A nanobody against an HI0074 family protein

The target is an HI0074 family nucleotidyltransferase substrate-binding subunit from Anaerovibrio slackiae. The site is largely helical, with nonpolar side chains bordered by acidic ones and by short loops. All structures and outcomes here are computed rather than measured.

Target sequence: MRDSFVLSGTSAKFSITFDLAWKVMKDILVQHYAIIDFVAGSPREVLRAAFRAKLIDDEIWMEMLKVRNQLAHDYDGQIVEKYCEDIVKVYIGRLEDFREVAEAVLADAAQDDFGSVK

Starting nanobody: QVQLQESGGGLVQPGGSLRLSCAASGFFSRIKVMRWYRQAPGEEREFVAFIIVKFGGTNYADSVKGRFTISRDNGKNTLYLQMNSLKPEDTAVYFCVADLTKDLQSWGQGTQVTVSS

Predicted complex (target, then binder):
């Protein structure tokens, strides 16, 4: 079992990265799919829309959302201790996979500028 | 390195159909997104469609929505563009593009599509 500093760092890295991922997902949905009717812009609505658009293709993102929400109330480290192995072995990899796809997709959003230069 | 080769272009009447192919060779397992662009004479390159390799999500330029379909063959690592209801305005050289990272793209040499009576 990792010490409390490692667990806190794992929780913070996962939470920050997850929050960034769904916000980037929202940007892609707006820019490339013209989905602008997000009522509250909740992470759940964004993830459902991303799944329908096949930007993501499994339910692990909903699992990550549940874990992320539980970590927000993890005052004594019990939640991060419970999920630490999943975060390190599974969730971080899925977030990295999405980051790579998102960077490739968003490069297209600037393609008119690149096309005029080259 | 990924090398791309387009084929399937040609001359077709308005309202006709063509299917473009793009064969990928080399380290294609690292491709994240595949795209079609087109360029008419004297114009800048225009986005046509993309497909997200891992998840299958697709997106299209407004000018081709409902007429063109991007797809790939998992077994052959080949990208396709099915073009239906072709218009003279679709006349262009069509390029296949593979995105490996945000700063690394591979482009094919292009295939000519001409839509004329």
């Amino acid at each position: 079992m990792r010490d409390s500093f490692v667990l806190s760092g794992t929780s913070a890295k996962f939470s920050i990265t997850f929050d960034l991922a769904w916000k980037v997902m929202k940007d892609i949905l707006v820019q490339h799919y013209a989905i602008i009717d997000f009522v509250a812009g909740s992470p759940r609505e964004v993830l459902r829309a991303a799944f329908r658009a096949k930007l993501i293709d499994d339910e692990i993102w909903m699992e990550m959302l549940k874990v992320r929400n539980q970590l927000a109330h993890d005052y004594d480290g019990q939640i991060v201790e419970k999920y630490c192995e999943d975060i390190v072995k599974v969730y971080i990899g899925r977030l990295e996979d999405f980051r790579e796809v998102a960077e490739a997709v968003l490069a297209d959003a600037a393609q008119d500028d690149f096309g005029s230069v080259k | 390195q990924v090398q791309l080769q387009e084929s399937g272009g040609g001359l077709v009447q308005p309202g006709g159909s063509l299917r473009l192919s793009c064969a990928a060779s080399g380290f294609f397992s690292r491709i994240k997104v595949m795209r079609w662009y087109r360029q008419a004479p004297g114009e800048e390159r225009e986005f046509v469609a993309f497909i997200i390799v891992k998840f299958g999500g697709t997106n299209y330029a407004d000018s081709v929505k409902g007429r063109f379909t991007i797809s790939r063959d998992n077994g052959k690592n080949t990208l396709y563009l099915q073009m239906n209801s072709l218009k003279p305005e679709d006349t262009a050289v069509y390029f296949c593009v593979a995105d490996l990272t945000k700063d690394l793209q591979s482009w094919g040499q292009g295939t000519q599509v001409t839509v004329s009576s």

Numbering is sequential along each chain, without an antibody numbering scheme. Each trial mutates the baseline, the best design so far, and is compared with it.

The first trial is T58Q in CDR2, where the threonine's backbone hydrogen-bonds to target Y33. With T58Q in place, predicted binding is about the same as for the baseline. Glutamine only grazes target Y33 and A53, suggesting that the bond contributes little. The mutation is not kept.

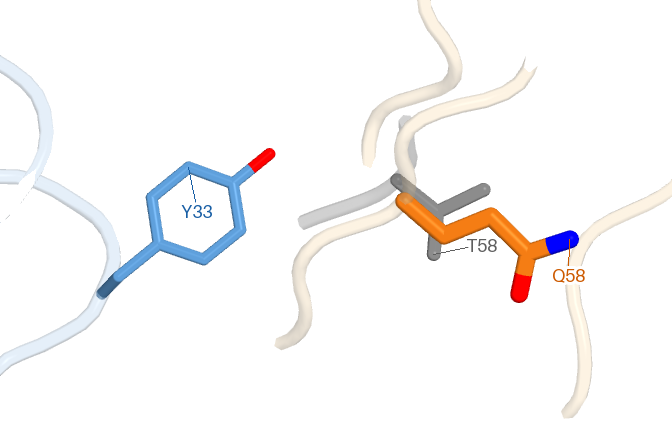
T58Q beside target Y33, with the old side chain gray, the new one orange and the target blue. Here and below, any dashes link polar atoms that lie close in one sampled model; the text counts only contacts that most of the models share.

L104D places a charge in CDR3, where the leucine has no lasting contact with the target. The model leaves the interface about as strong as before. Aspartate makes no steady contact either. Binder R35 gains a hydrogen bond to the backbone of target V105 and binder F50 reaches target Y33, while binder K102 leaves target E103. These shifts may offset one another, and the baseline stands.

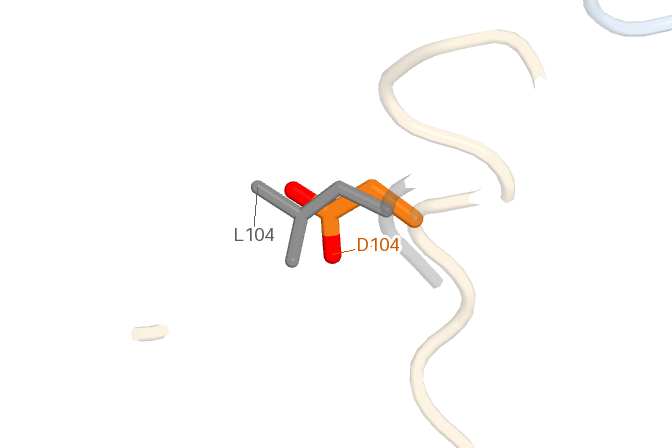
L104D, with no target residue close enough to draw.

I52D replaces a CDR2 isoleucine that rests against target L55, V101 and V105. Under this variant, interaction is predicted to be strongly disfavoured, and no reliable pose emerges. A carboxylate would give up water here without finding a polar partner, which probably explains the loss.

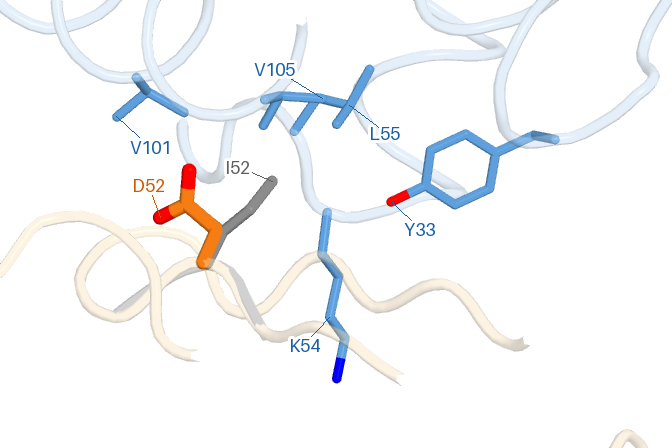
I52D laid onto the earlier pose, with target Y33, K54, L55, V101 and V105.

F50N removes a CDR2 ring that lies against target H32 and V105. With F50N in place, predicted binding is far weaker than for the baseline, and the nanobody cannot be placed with confidence. The small amide likely leaves unfilled the space that the ring occupied.

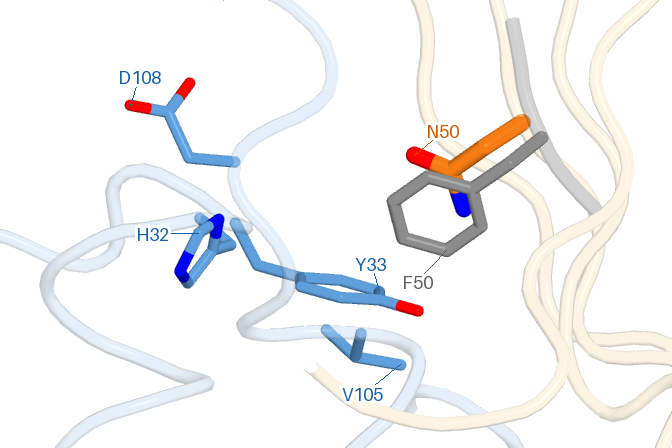
F50N with target H32, Y33, V105 and D108.

K54Y changes a CDR2 lysine that forms a salt bridge with target D97. The modelled interface weakens greatly, leaving no dependable pose. Tyrosine cannot supply the positive charge, though its bulk may also be at fault.

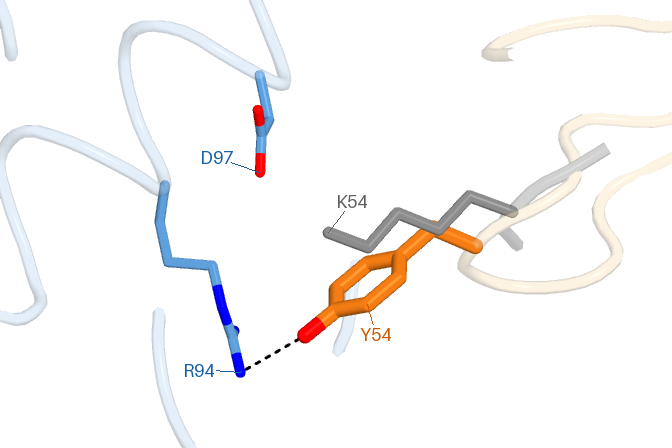
K54Y with target R94 and D97.

N59G strips a CDR2 asparagine that hydrogen-bonds to the backbone of target H32 and packs against target H32 and Y33. Interaction is expected to be disfavoured. Glycine hardly reaches either residue, and the effect spreads: binder K32 loses its packing with target E100, binder I52 leaves target V105, and binder K54 loses its salt bridge. The asparagine seems to steady the wider interface.

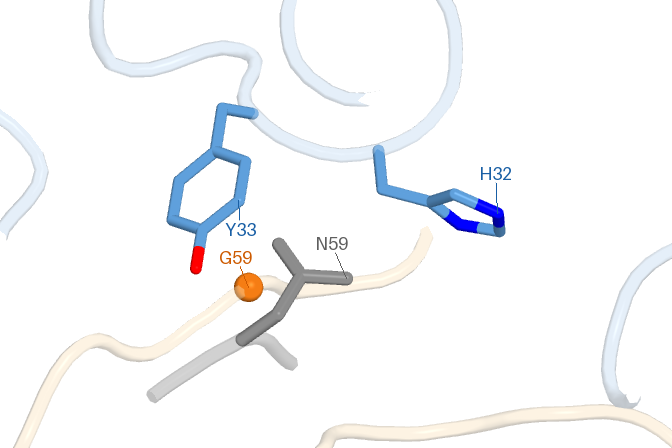
N59G with target H32 and Y33.

T58V swaps a hydroxyl for a methyl on the threonine whose backbone bonds to target Y33. Predicted binding stays about level with the baseline. Valine merely brushes target Y33, and binder F55 gains contact with target V101. As with glutamine, the side chain appears to matter little, and threonine stays.

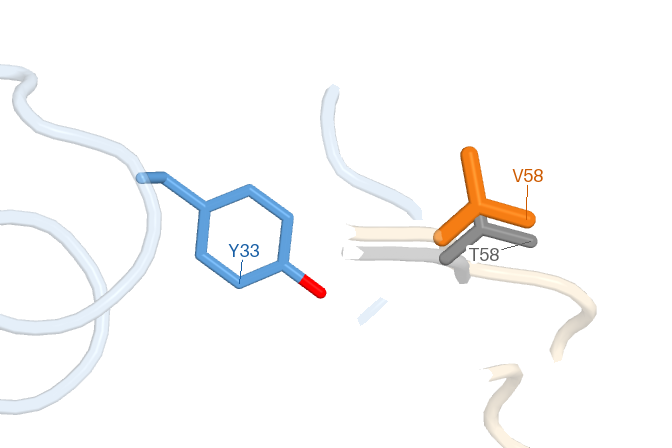
T58V beside target Y33.

R35Y replaces a CDR1 arginine that lies against target D108, forms a salt bridge with it and hydrogen-bonds to the backbone of target A104. The model predicts a much weaker interface and finds no convincing pose. Arginine's long, charged side chain can serve a carboxylate and backbone carbonyls together, which a rigid, neutral phenol probably cannot.

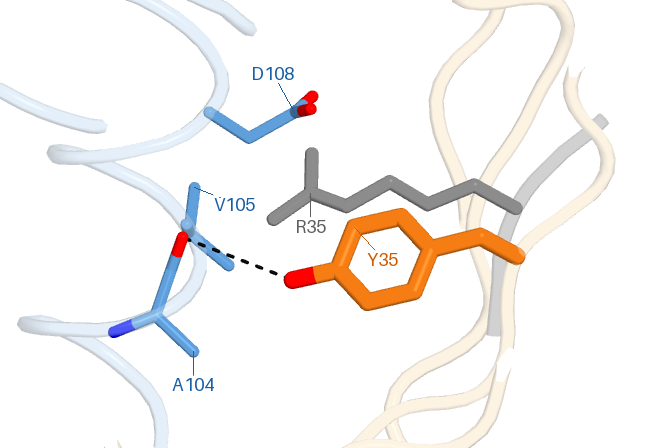
R35Y with target A104, V105 and D108.

F50R puts a positive charge in place of the ring that meets target H32 and V105. Interaction is predicted to be heavily disfavoured, with no trustworthy pose. Although target D108 is nearby, a flexible, charged chain may be a poor substitute for a compact ring, especially close to binder R35.

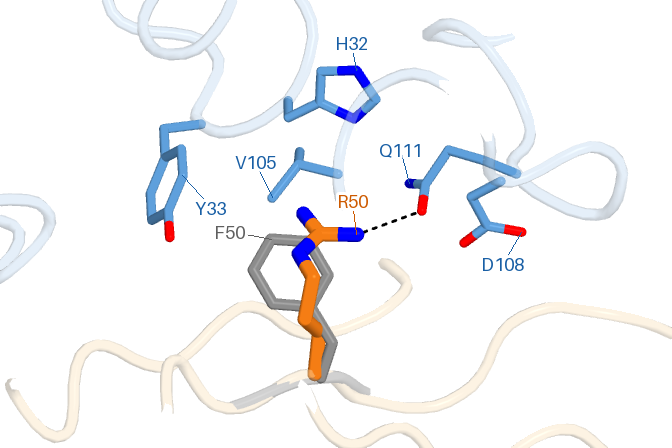
F50R with target H32, Y33, V105, D108 and Q111.

I52L moves a branch in the side chain that touches target L55, V101 and V105. With I52L in place, predicted binding is weaker than for the baseline. Leucine keeps target L55 and V101 but loses V105. The two isomers are similarly nonpolar, so the patch appears to select for shape as well.

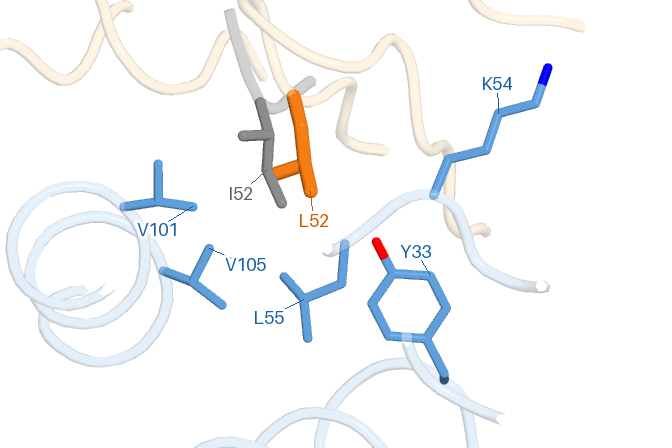
I52L with target Y33, K54, L55, V101 and V105.

G57V adds a side chain in CDR2, where glycine makes a backbone-to-backbone hydrogen bond with target K54. The modelled interface is greatly weakened, and no pose is credible. Valine may crowd this close approach or resist a loop conformation that glycine adopts easily. The baseline is still the starting nanobody.

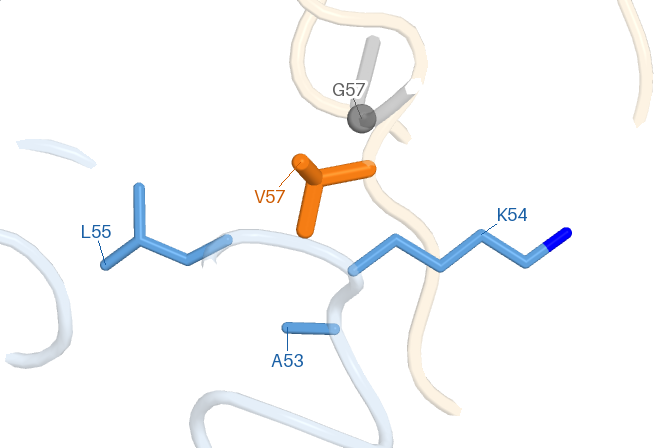
G57V with target A53, K54 and L55.

F50H exchanges the phenyl ring against target H32 and V105 for an imidazole. Under this variant, interaction is predicted to be favoured. Histidine hydrogen-bonds to target Y33 and D108 and packs against both, as well as V105. Binder R35 gains contact with target A107, while binder T58 loses its bond to target Y33 and binder N59 lets go of target H32. Given the asparagine and arginine results, the likely advantage is a flat ring that fills the space and also offers polar atoms. F50H enters the baseline.

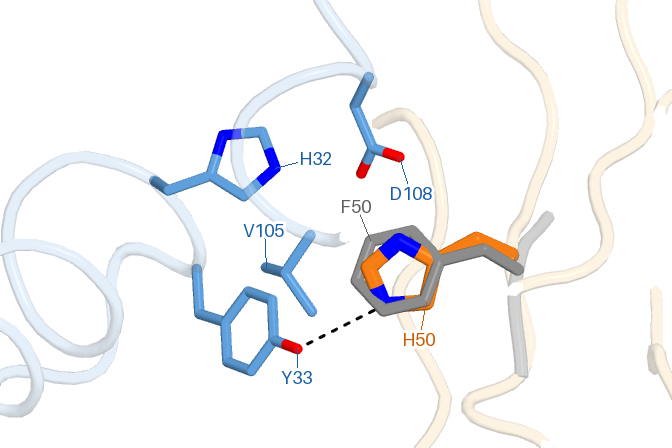
F50H with target H32, Y33, V105 and D108.

I52R, made on this new baseline, replaces the isoleucine against target L55, V101 and V105. Predicted binding is far weaker, and the model settles on no firm pose. Arginine, like aspartate, brings charge to a nonpolar patch, which seems to tolerate neither sign.

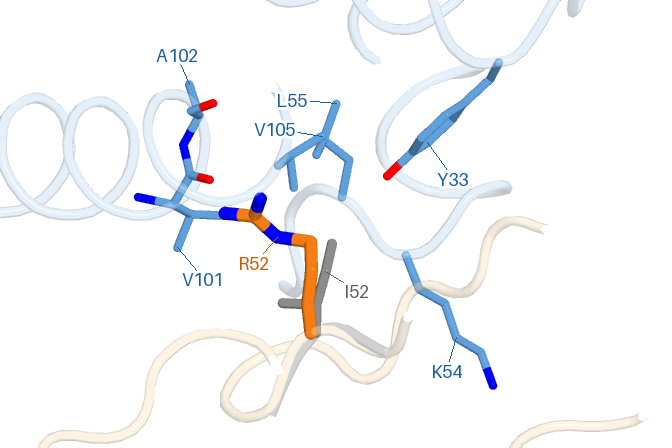
I52R laid onto the earlier pose, with target Y33, K54, L55, V101, A102 and V105.

G57A adds a methyl to a glycine that now only skims target A53 and K54. The model predicts a much weaker interface. Alanine packs against target Y33 and K54 and makes a backbone bond with the latter, but the pose shifts and binder R35 leaves target A107. Even a methyl may be enough to displace the loop, so added local contacts need not mean a better fit.

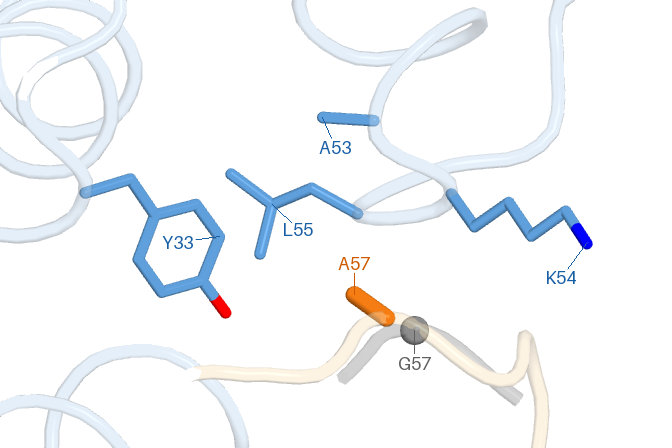
G57A with target Y33, A53, K54 and L55.

N59D puts a charge on the position where asparagine now rests against target Y33. Interaction is expected to be strongly disfavoured. The nanobody adopts a different pose, with the aspartate forming a salt bridge to target R52 but lying near the like charge of target D37. Together with the glycine result, this suggests that the original pose depends on the neutral amide.

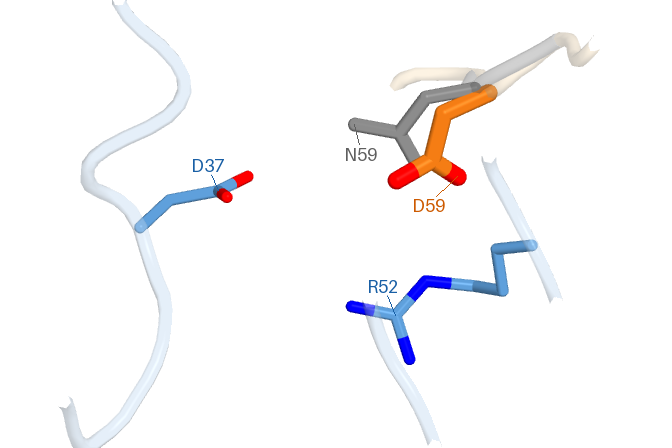
N59D with target D37 and R52, the old binder laid onto the new pose.

G57D introduces a carboxylate at the glycine lying lightly against target A53 and K54. Predicted binding falls far below the baseline, with no reliable pose. The nearby target lysine offers no evident rescue. Valine, alanine and aspartate all fare badly, which points to limited room or backbone geometry more than to charge.

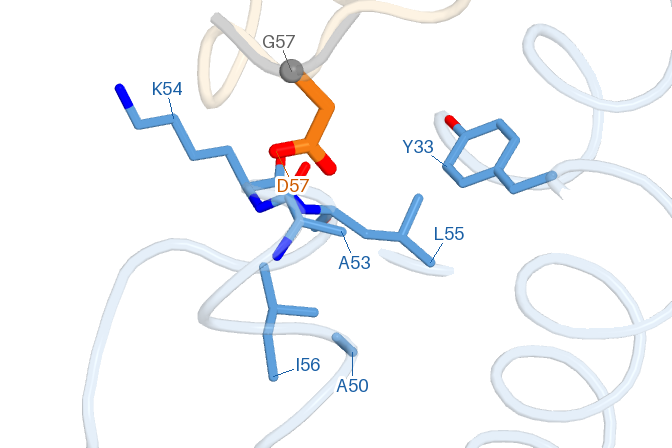
G57D laid onto the earlier pose, with target Y33, A50, A53, K54, L55 and I56.

D99T changes a CDR3 aspartate that scarcely touches target A104 and A107. The modelled interface strengthens. Threonine packs against target A104, binder F55 gains target V101 and binder K102 gains target E103, while binder R35 loses its packing with target A107 and binder H50 with target V105. A neutral side chain bearing a methyl probably suits the alanine surface, and removing a negative charge may help beside this acidic helix. The mutation is kept.

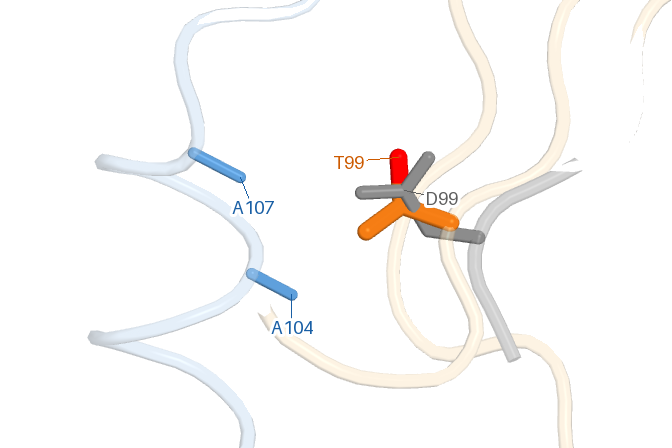
D99T with target A104 and A107.

The best design overall is F50H/D99T. Its predicted binding is far better than that of the start, though the modelled interface is only moderately confident.

Final nanobody: QVQLQESGGGLVQPGGSLRLSCAASGFFSRIKVMRWYRQAPGEEREFVAHIIVKFGGTNYADSVKGRFTISRDNGKNTLYLQMNSLKPEDTAVYFCVATLTKDLQSWGQGTQVTVSS

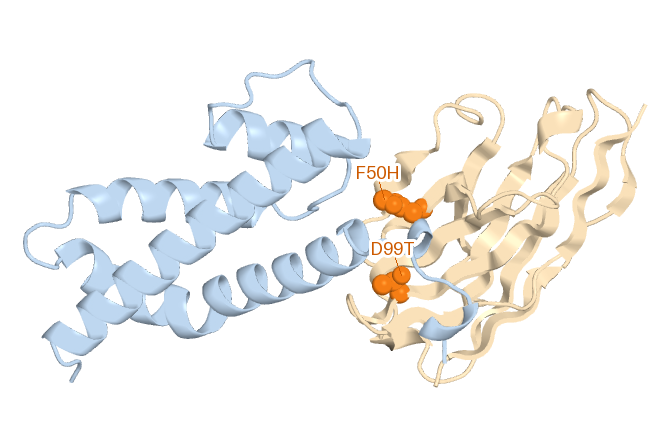
The final complex, with the target pale blue, the binder pale orange and the side chains that differ from the start as orange spheres.

Against this target, the predictions favor a close nonpolar fit surrounded by well-placed polar groups. Binder I52 covers target L55, V101 and V105, where isoleucine does better than leucine and much better than a charged residue. Binder F55, never varied, extends that cover to target I56 and D57. Binder position 50 prefers a ring, best of those tried a histidine that hydrogen-bonds to target Y33, and binder position 99 prefers threonine to aspartate against target A104.

Around these, the predictions favor keeping binder K54 for its salt bridge with target D97, and the amide of binder N59 beside target H32 and Y33. Binder R35 also appears important, though in the final model it bonds to the backbone of target A104, V105 and A107 instead of pairing with D108. Binder positions 58 and 104 tolerate the mutations tried. The changes to avoid are a side chain at binder position 57, a charge at 52 or 59, loss of the ring at 50, and tyrosine in place of the basic residues at 35 and 54.